Nanobody mutations at an acidic site on a FluMu N-terminal domain protein

How does a binder grip a surface where carboxylates sit beside exposed hydrophobic side chains? Acids are costly to bury without polar partners, while the greasy patches need close packing. That is the problem at this site on the Mu-like prophage FluMu N-terminal domain-containing protein from Hyphomicrobiales. The structures and the binding outcomes drawn from them are all computed, not measured.

Target sequence: MAKTPKSTQAENEEAAPEMAGAPGEKVKVRGPEDGRWRGGVQFGPTEREIDLSEITAEAFAEIEADSYLEVRWVEPAPAPEPETPKAPEPQA

Starting nanobody: QVQLVESGGGSVQAGGSLRLSCAASGSRSGRYAMGWFRQAPGKEREGVAALSTISGSTYYADSVKGRFTVSLDNAKNTVYLQMNSLKPEDTALYYCAAASTFNIDDVFNIDYDYWGQGTQVTVSA

Here is the predicted structure of the unmutated complex.
């Protein structure tokens, strides 16, 4: 079901910050060998996973705009295949 | 796995406009960076415009800045390239492409894993 979240209408104040994504949407970020802080997070040469629902859109934009950081969107794990004894069998 | 289908190409006189569409389906993580590339006969393929589907940030080749606009419609999973003030040198086969990685210094040089079939744009003098 498609969902369009909408802020309440009666705001005369700054809105709450938007998050970078939905729960379970994740990226991995790699930084330089000597470390680098962006978006309140330190990144080194080993990829570090971030759930996009746990970081604001503004903080994530800082990470994405940094030329020392490489960002990769995590592919969701495939559903487990049903256990069957029959894969395509080799005919050799 | 991502499938990309371009449309909107055609012939137009110099100074005209065209809007290309790239309808995407399949894995969202494979569509982090989405971009448009073009290749004219006898030339190397070059990046034209790209965006991050997470942040919405957009990037352009110098040759098209101010004339082309890339945008994303999340509800339709479609990326657009609005091409204004077209010149004969914009004539090329235009490709939509998608990648699961993003690096701002290399947005046109990252590994784009998925490519559309291409749509021809021809701009006559």
């Amino acid at each position: 079901m498609a969902k369009t979240p909408k802020s309440t209408q009666a705001e005369n104040e700054e809105a709450a910050p938007e998050m970078a994504g939905a729960p379970g949407e994740k990226v991995k970020v790699r930084g330089p060998e000597d470390g680098r802080w962006r978006g309140g997070v330190q990144f080194g040469p080993t990829e570090r996973e971030i759930d996009l629902s746990e970081i604001t859109a503004e903080a994530f934009a800082e990470i994405e705009a940094d030329s020392y950081l490489e960002v990769r969107w995590v592919e969701p794990a495939p559903a487990p295949e049903p256990e069957t004894p029959k894969a395509p069998e080799p005919q050799a | 796995q991502v499938q990309l289908v371009e449309s909107g190409g055609g012939s137009v006189q110099a100074g005209g406009s065209l809007r290309l569409s790239c309808a995407a389906s399949g894995s969202r993580s494979g569509r982090y960076a989405m971009g448009w590339f073009r290749q004219a006969p006898g030339k190397e393929r070059e990046g034209v415009a790209a965006l991050s589907t997470i942040s919405g940030s957009t990037y352009y080749a110098d040759s098209v800045k101010g004339r082309f606009t890339v945008s994303l419609d999340n509800a339709k999973n479609t990326v657009y390239l609005q091409m204004n003030s077209l010149k004969p040198e914009d004539t090329a086969l235009y490709y939509c492409a998608a990648a699961s990685t993003f690096n701002i210094d290399d947005v046109f040089n990252i590994d784009y894993d998925y490519w559309g079939q291409g749509t021809q744009v021809t701009v006559s003098a």

Numbering is sequential along each chain, not by an antibody scheme. In the starting model, binder Y32, S52 and S55 hydrogen-bond to the target's helical E64, and binder I54 packs against target L52, F60 and W73. CDR3 pairs backbone to backbone with the target strand spanning V71 to W73.

Round 1. With S29Y (CDR1), S57F (CDR2) and F102E (CDR3), predicted binding is weaker. S29 lay against target W73 and E75, S57 grazed target E64, and F102 packed against that glutamate. The variant has no reliable pose. Putting an acid beside E64 may be unfavorable, but the mutations cannot be separated.

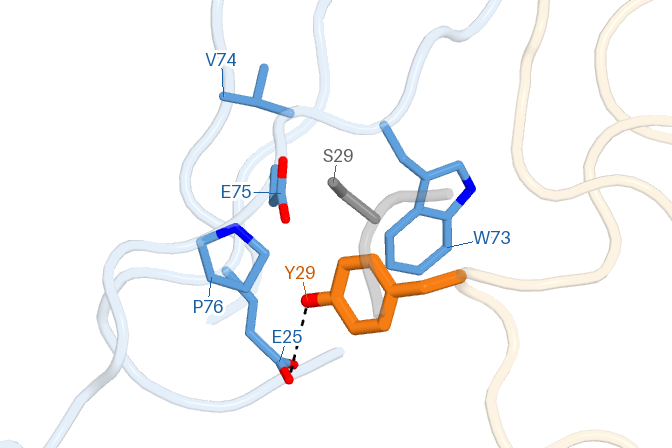
S29Y near target W73 and E75, with the old side chain gray, the new one orange and target residues blue. Here and below, any dashes link polar atoms that lie close in one sampled model; some don't hold up in repeat predictions, and the text doesn't count them.

Round 2. S52Y in CDR2 comes out behind in the prediction. The serine hydrogen-bonded to target E64, and the variant cannot be placed confidently. Tyrosine keeps a hydroxyl, but probably holds it too far out for the same bond.

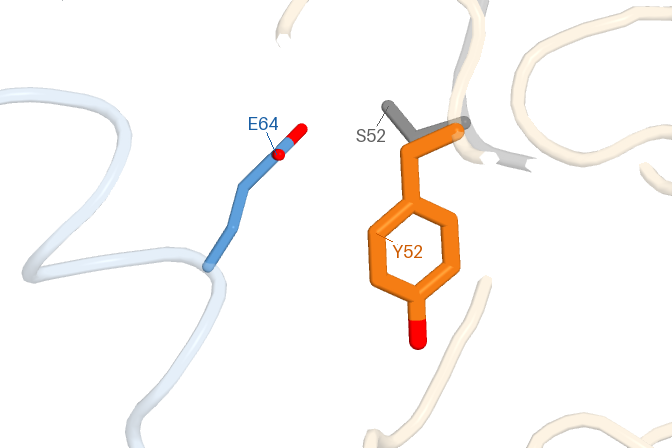
S52Y beside target E64.

Round 3. R28V, R31F and Y32N, all in CDR1, lower predicted affinity. R28 formed a salt bridge with target E25 and packed against W73, which R31 only brushed. Y32 bonded to target E64 and covered V71 and W73. No dependable pose emerges, plausibly because both a charge partner and a packing ring are gone.

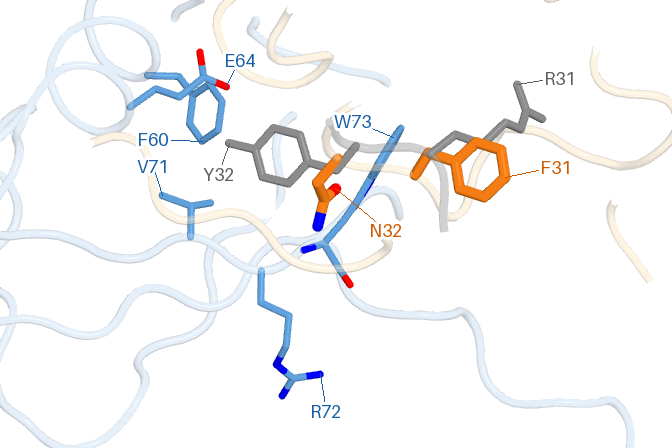
Y32N and R31F laid onto the earlier pose, near target E64, V71 and W73.

Round 4. S52D reduces predicted binding and leaves the pose uncertain. Aspartate replaces the CDR2 hydroxyl that bonded to target E64 with a like charge. Since tyrosine also loses, this position seems to want a small, neutral donor.

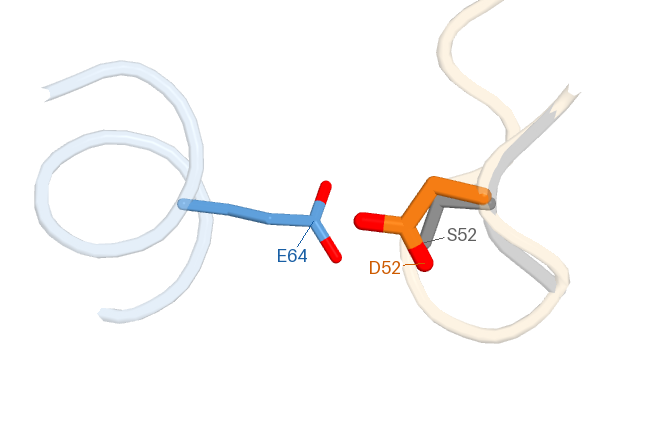
S52D laid onto the earlier pose, beside target E64.

Round 5. For Y32R and A33L (CDR1) with I104A (CDR3), predicted affinity is lower. A33 had no stable contact, I104 packed against target A65 and S67, and the new pose is unresolved. Arginine could pair with target E64, yet may be a poor substitute for Y32's ring against V71 and W73.

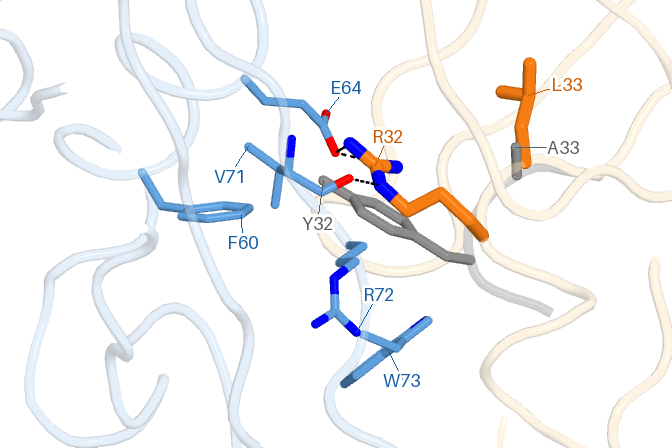
Y32R and A33L near target F60, E64, V71 and W73.

Round 6. S29H and Y32I (CDR1) with S55K (CDR2) weaken predicted binding. Histidine adds bulk where S29 met target W73 and E75, and the other mutations remove hydroxyls that bonded to target E64. That loss is a plausible cause, though there is no trustworthy pose to confirm it.

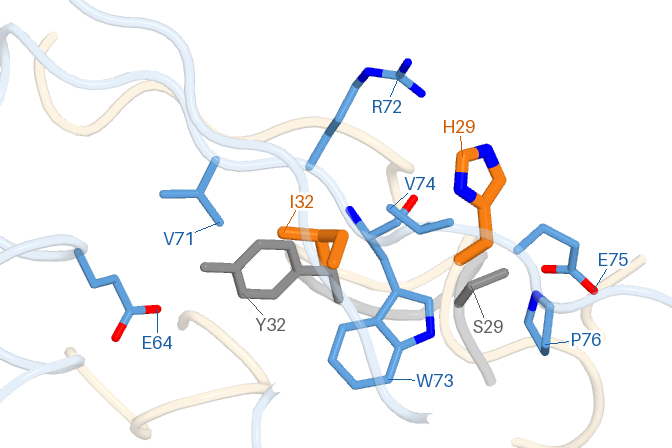
Y32I and S29H near target E64, W73 and E75.

Round 7. Y32R, S55K and N103H together fall behind in the prediction, with no settled pose. N103 in CDR3 had only skimmed target S67, L69 and E70. Long cations replace hydroxyls around target E64, so the result suggests that opposite charge cannot make up for fit there.

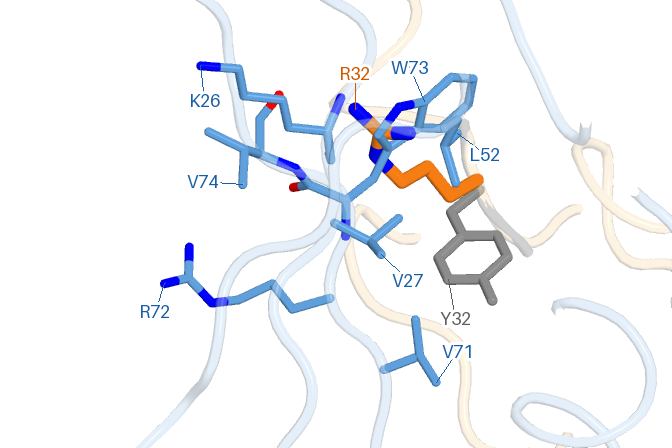
Y32R laid onto the earlier pose, near target V71, R72 and W73.

Round 8. Predicted binding is reduced by S27R (CDR1) with S52N and S55K (CDR2). S27 was at the fringe of target E75, while both CDR2 serines bonded to target E64. Their replacements can donate hydrogen bonds but may be too long. With the placement uncertain, no single mutation takes the blame.

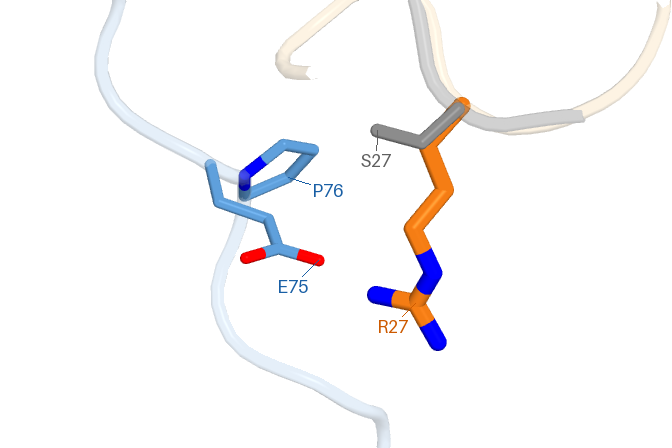
S27R laid onto the earlier pose, beside target E75 and P76.

Round 9. D105G in CDR3 raises predicted affinity and becomes the running best. The aspartate packed against S67 in a target loop, which glycine hardly reaches. Less contact does not explain a gain, but shedding negative charge near an acidic surface, or freeing the backbone, might.

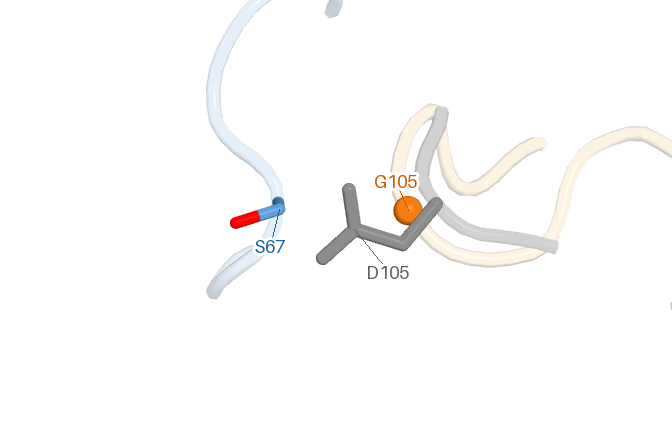
D105G beside target S67.

Round 10. Adding F102I, I104P and D111P, all in CDR3, gives weaker predicted binding. F102 packed against target E64 and made a backbone bond to V71, I104 covered target A65 through S67, and D111 had no lasting contact. The prolines may distort the loop, but the pose is too doubtful to tell.

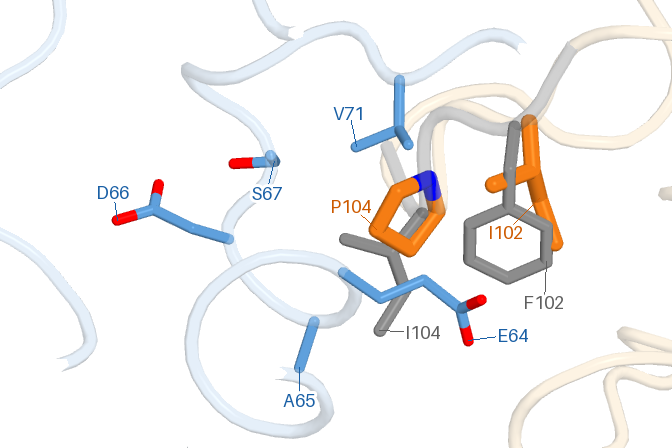
I104P and F102I near target E64, A65, S67 and V71.

Round 11. T53A (CDR2) with F102I and I104P comes out behind in the prediction, again without a credible pose. T53 only grazed target W73, so suspicion falls on the CDR3 pair shared with round 10, which both packed against the target.

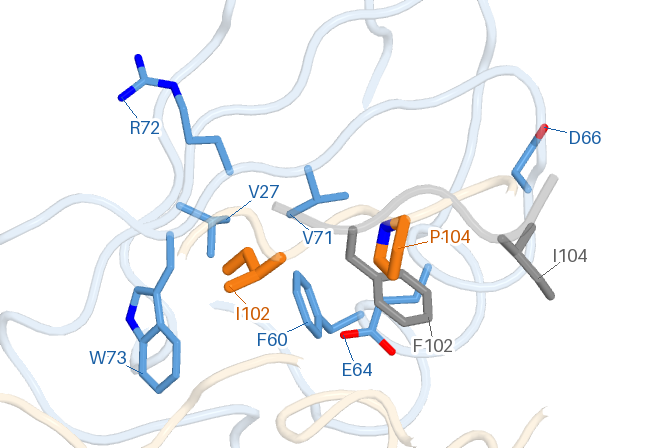
I104P and F102I laid onto the earlier pose, near target E64, D66 and V71.

Round 12. With A33L (CDR1), D106R and D113G (CDR3), predicted binding is much stronger, and all three join D105G in the running best. None of these positions had a steady contact before. R106 now forms a salt bridge with target E70, and binder N103 gains hydrogen bonds to the backbone of target S67 and L69. L33 and G113 still make no stable contact. The salt bridge and reduced negative charge are likely contributors, though neither is isolated.

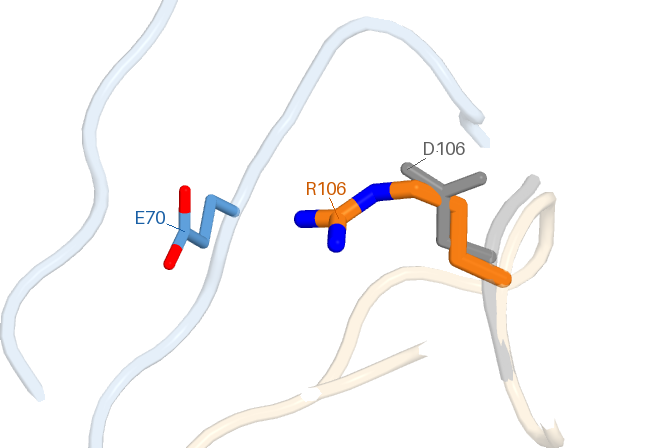
D106R beside target E70.

Round 13. G30S (CDR1) with F102I and I104P makes predicted affinity far lower. S30 brushes target E75, where glycine had no steady contact. I102 and P104 keep their predecessors' partners, but binder N103 loses its bonds to the backbone of target S67 and L69, suggesting a subtly shifted CDR3.

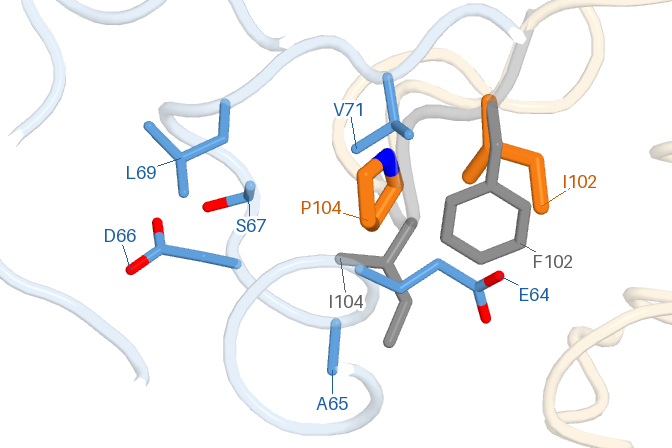
I104P and F102I near target E64, S67, L69 and V71.

Round 14. G30S, S57R (CDR2) and F102I come out far behind in the prediction. S30 has no steady contact, and R57 skims target A61, E64 and A65 without a salt bridge, where serine grazed E64. I102 keeps the old contacts and adds packing against target V71. These contacts do not explain the drop.

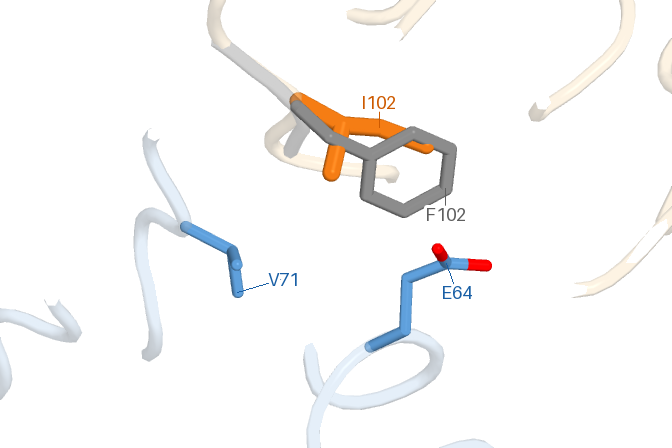
F102I beside target E64 and V71.

Round 15. F102I alone sharply reduces predicted binding, enough to account for the previous two results. Isoleucine packs against target E64 and V71 and keeps the backbone bond, but binder I54 loses target L52 and binder N103 loses its bond to target S67. Round 14 fell without those losses, so the likelier common cause is that a branched side chain fits less well than the flat ring.

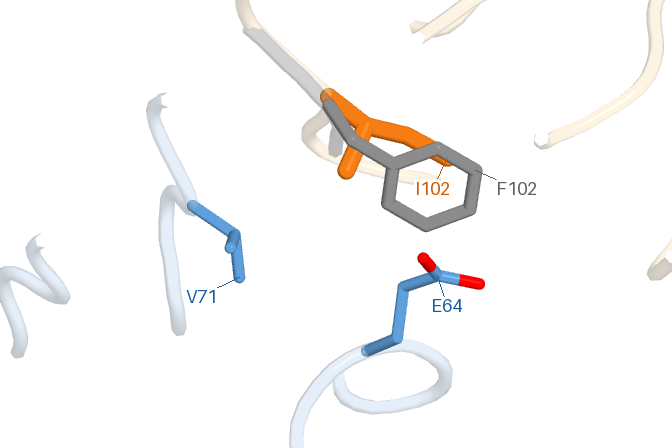
F102I against target E64 and V71.

Round 16. I104P alone lowers predicted affinity. Proline retains the packing against target A65, D66 and S67 and adds E64, while binder N103 gains packing against target S67. More contact does not help here, perhaps because proline constrains the CDR3 backbone.

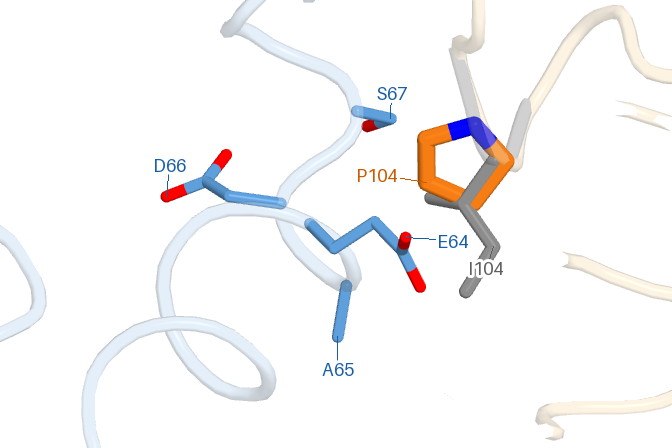
I104P near target E64, A65, D66 and S67.

The best design overall is that of round 12, carrying A33L, D105G, D106R and D113G. Its predicted binding is far stronger than the start's, although the modelled interface is only moderately confident.

Final nanobody: QVQLVESGGGSVQAGGSLRLSCAASGSRSGRYLMGWFRQAPGKEREGVAALSTISGSTYYADSVKGRFTVSLDNAKNTVYLQMNSLKPEDTALYYCAAASTFNIGRVFNIDYGYWGQGTQVTVSA

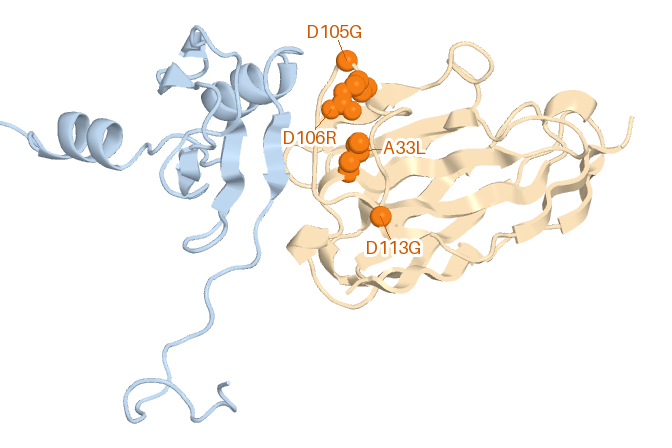
The final complex, with the target pale blue, the binder pale orange and side chains that differ from the start as orange spheres.

For this target, the predictions favor neutral hydroxyls around its E64, supplied by binder Y32, S52 and S55. The evidence is firmest for S52, since the others changed only in combinations. The target's hydrophobic patch around W73 is covered by binder Y32 and I54, while binder S100 and F102 pair with the strand backbone. In CDR3, the predictions favor phenylalanine at 102, isoleucine at 104 and glycine over aspartate at 105, with N103 bonding to the target's loop backbone.

Positive charge appears best placed at the rim, where binder R28 meets target E25 and R106 meets E70, with binder S27 and S29 bonding to target E75. The predictions argue against bulk or an acid at 52, isoleucine at 102 and proline at 104, and, less directly, against swapping the hydroxyls around target E64 for long cations.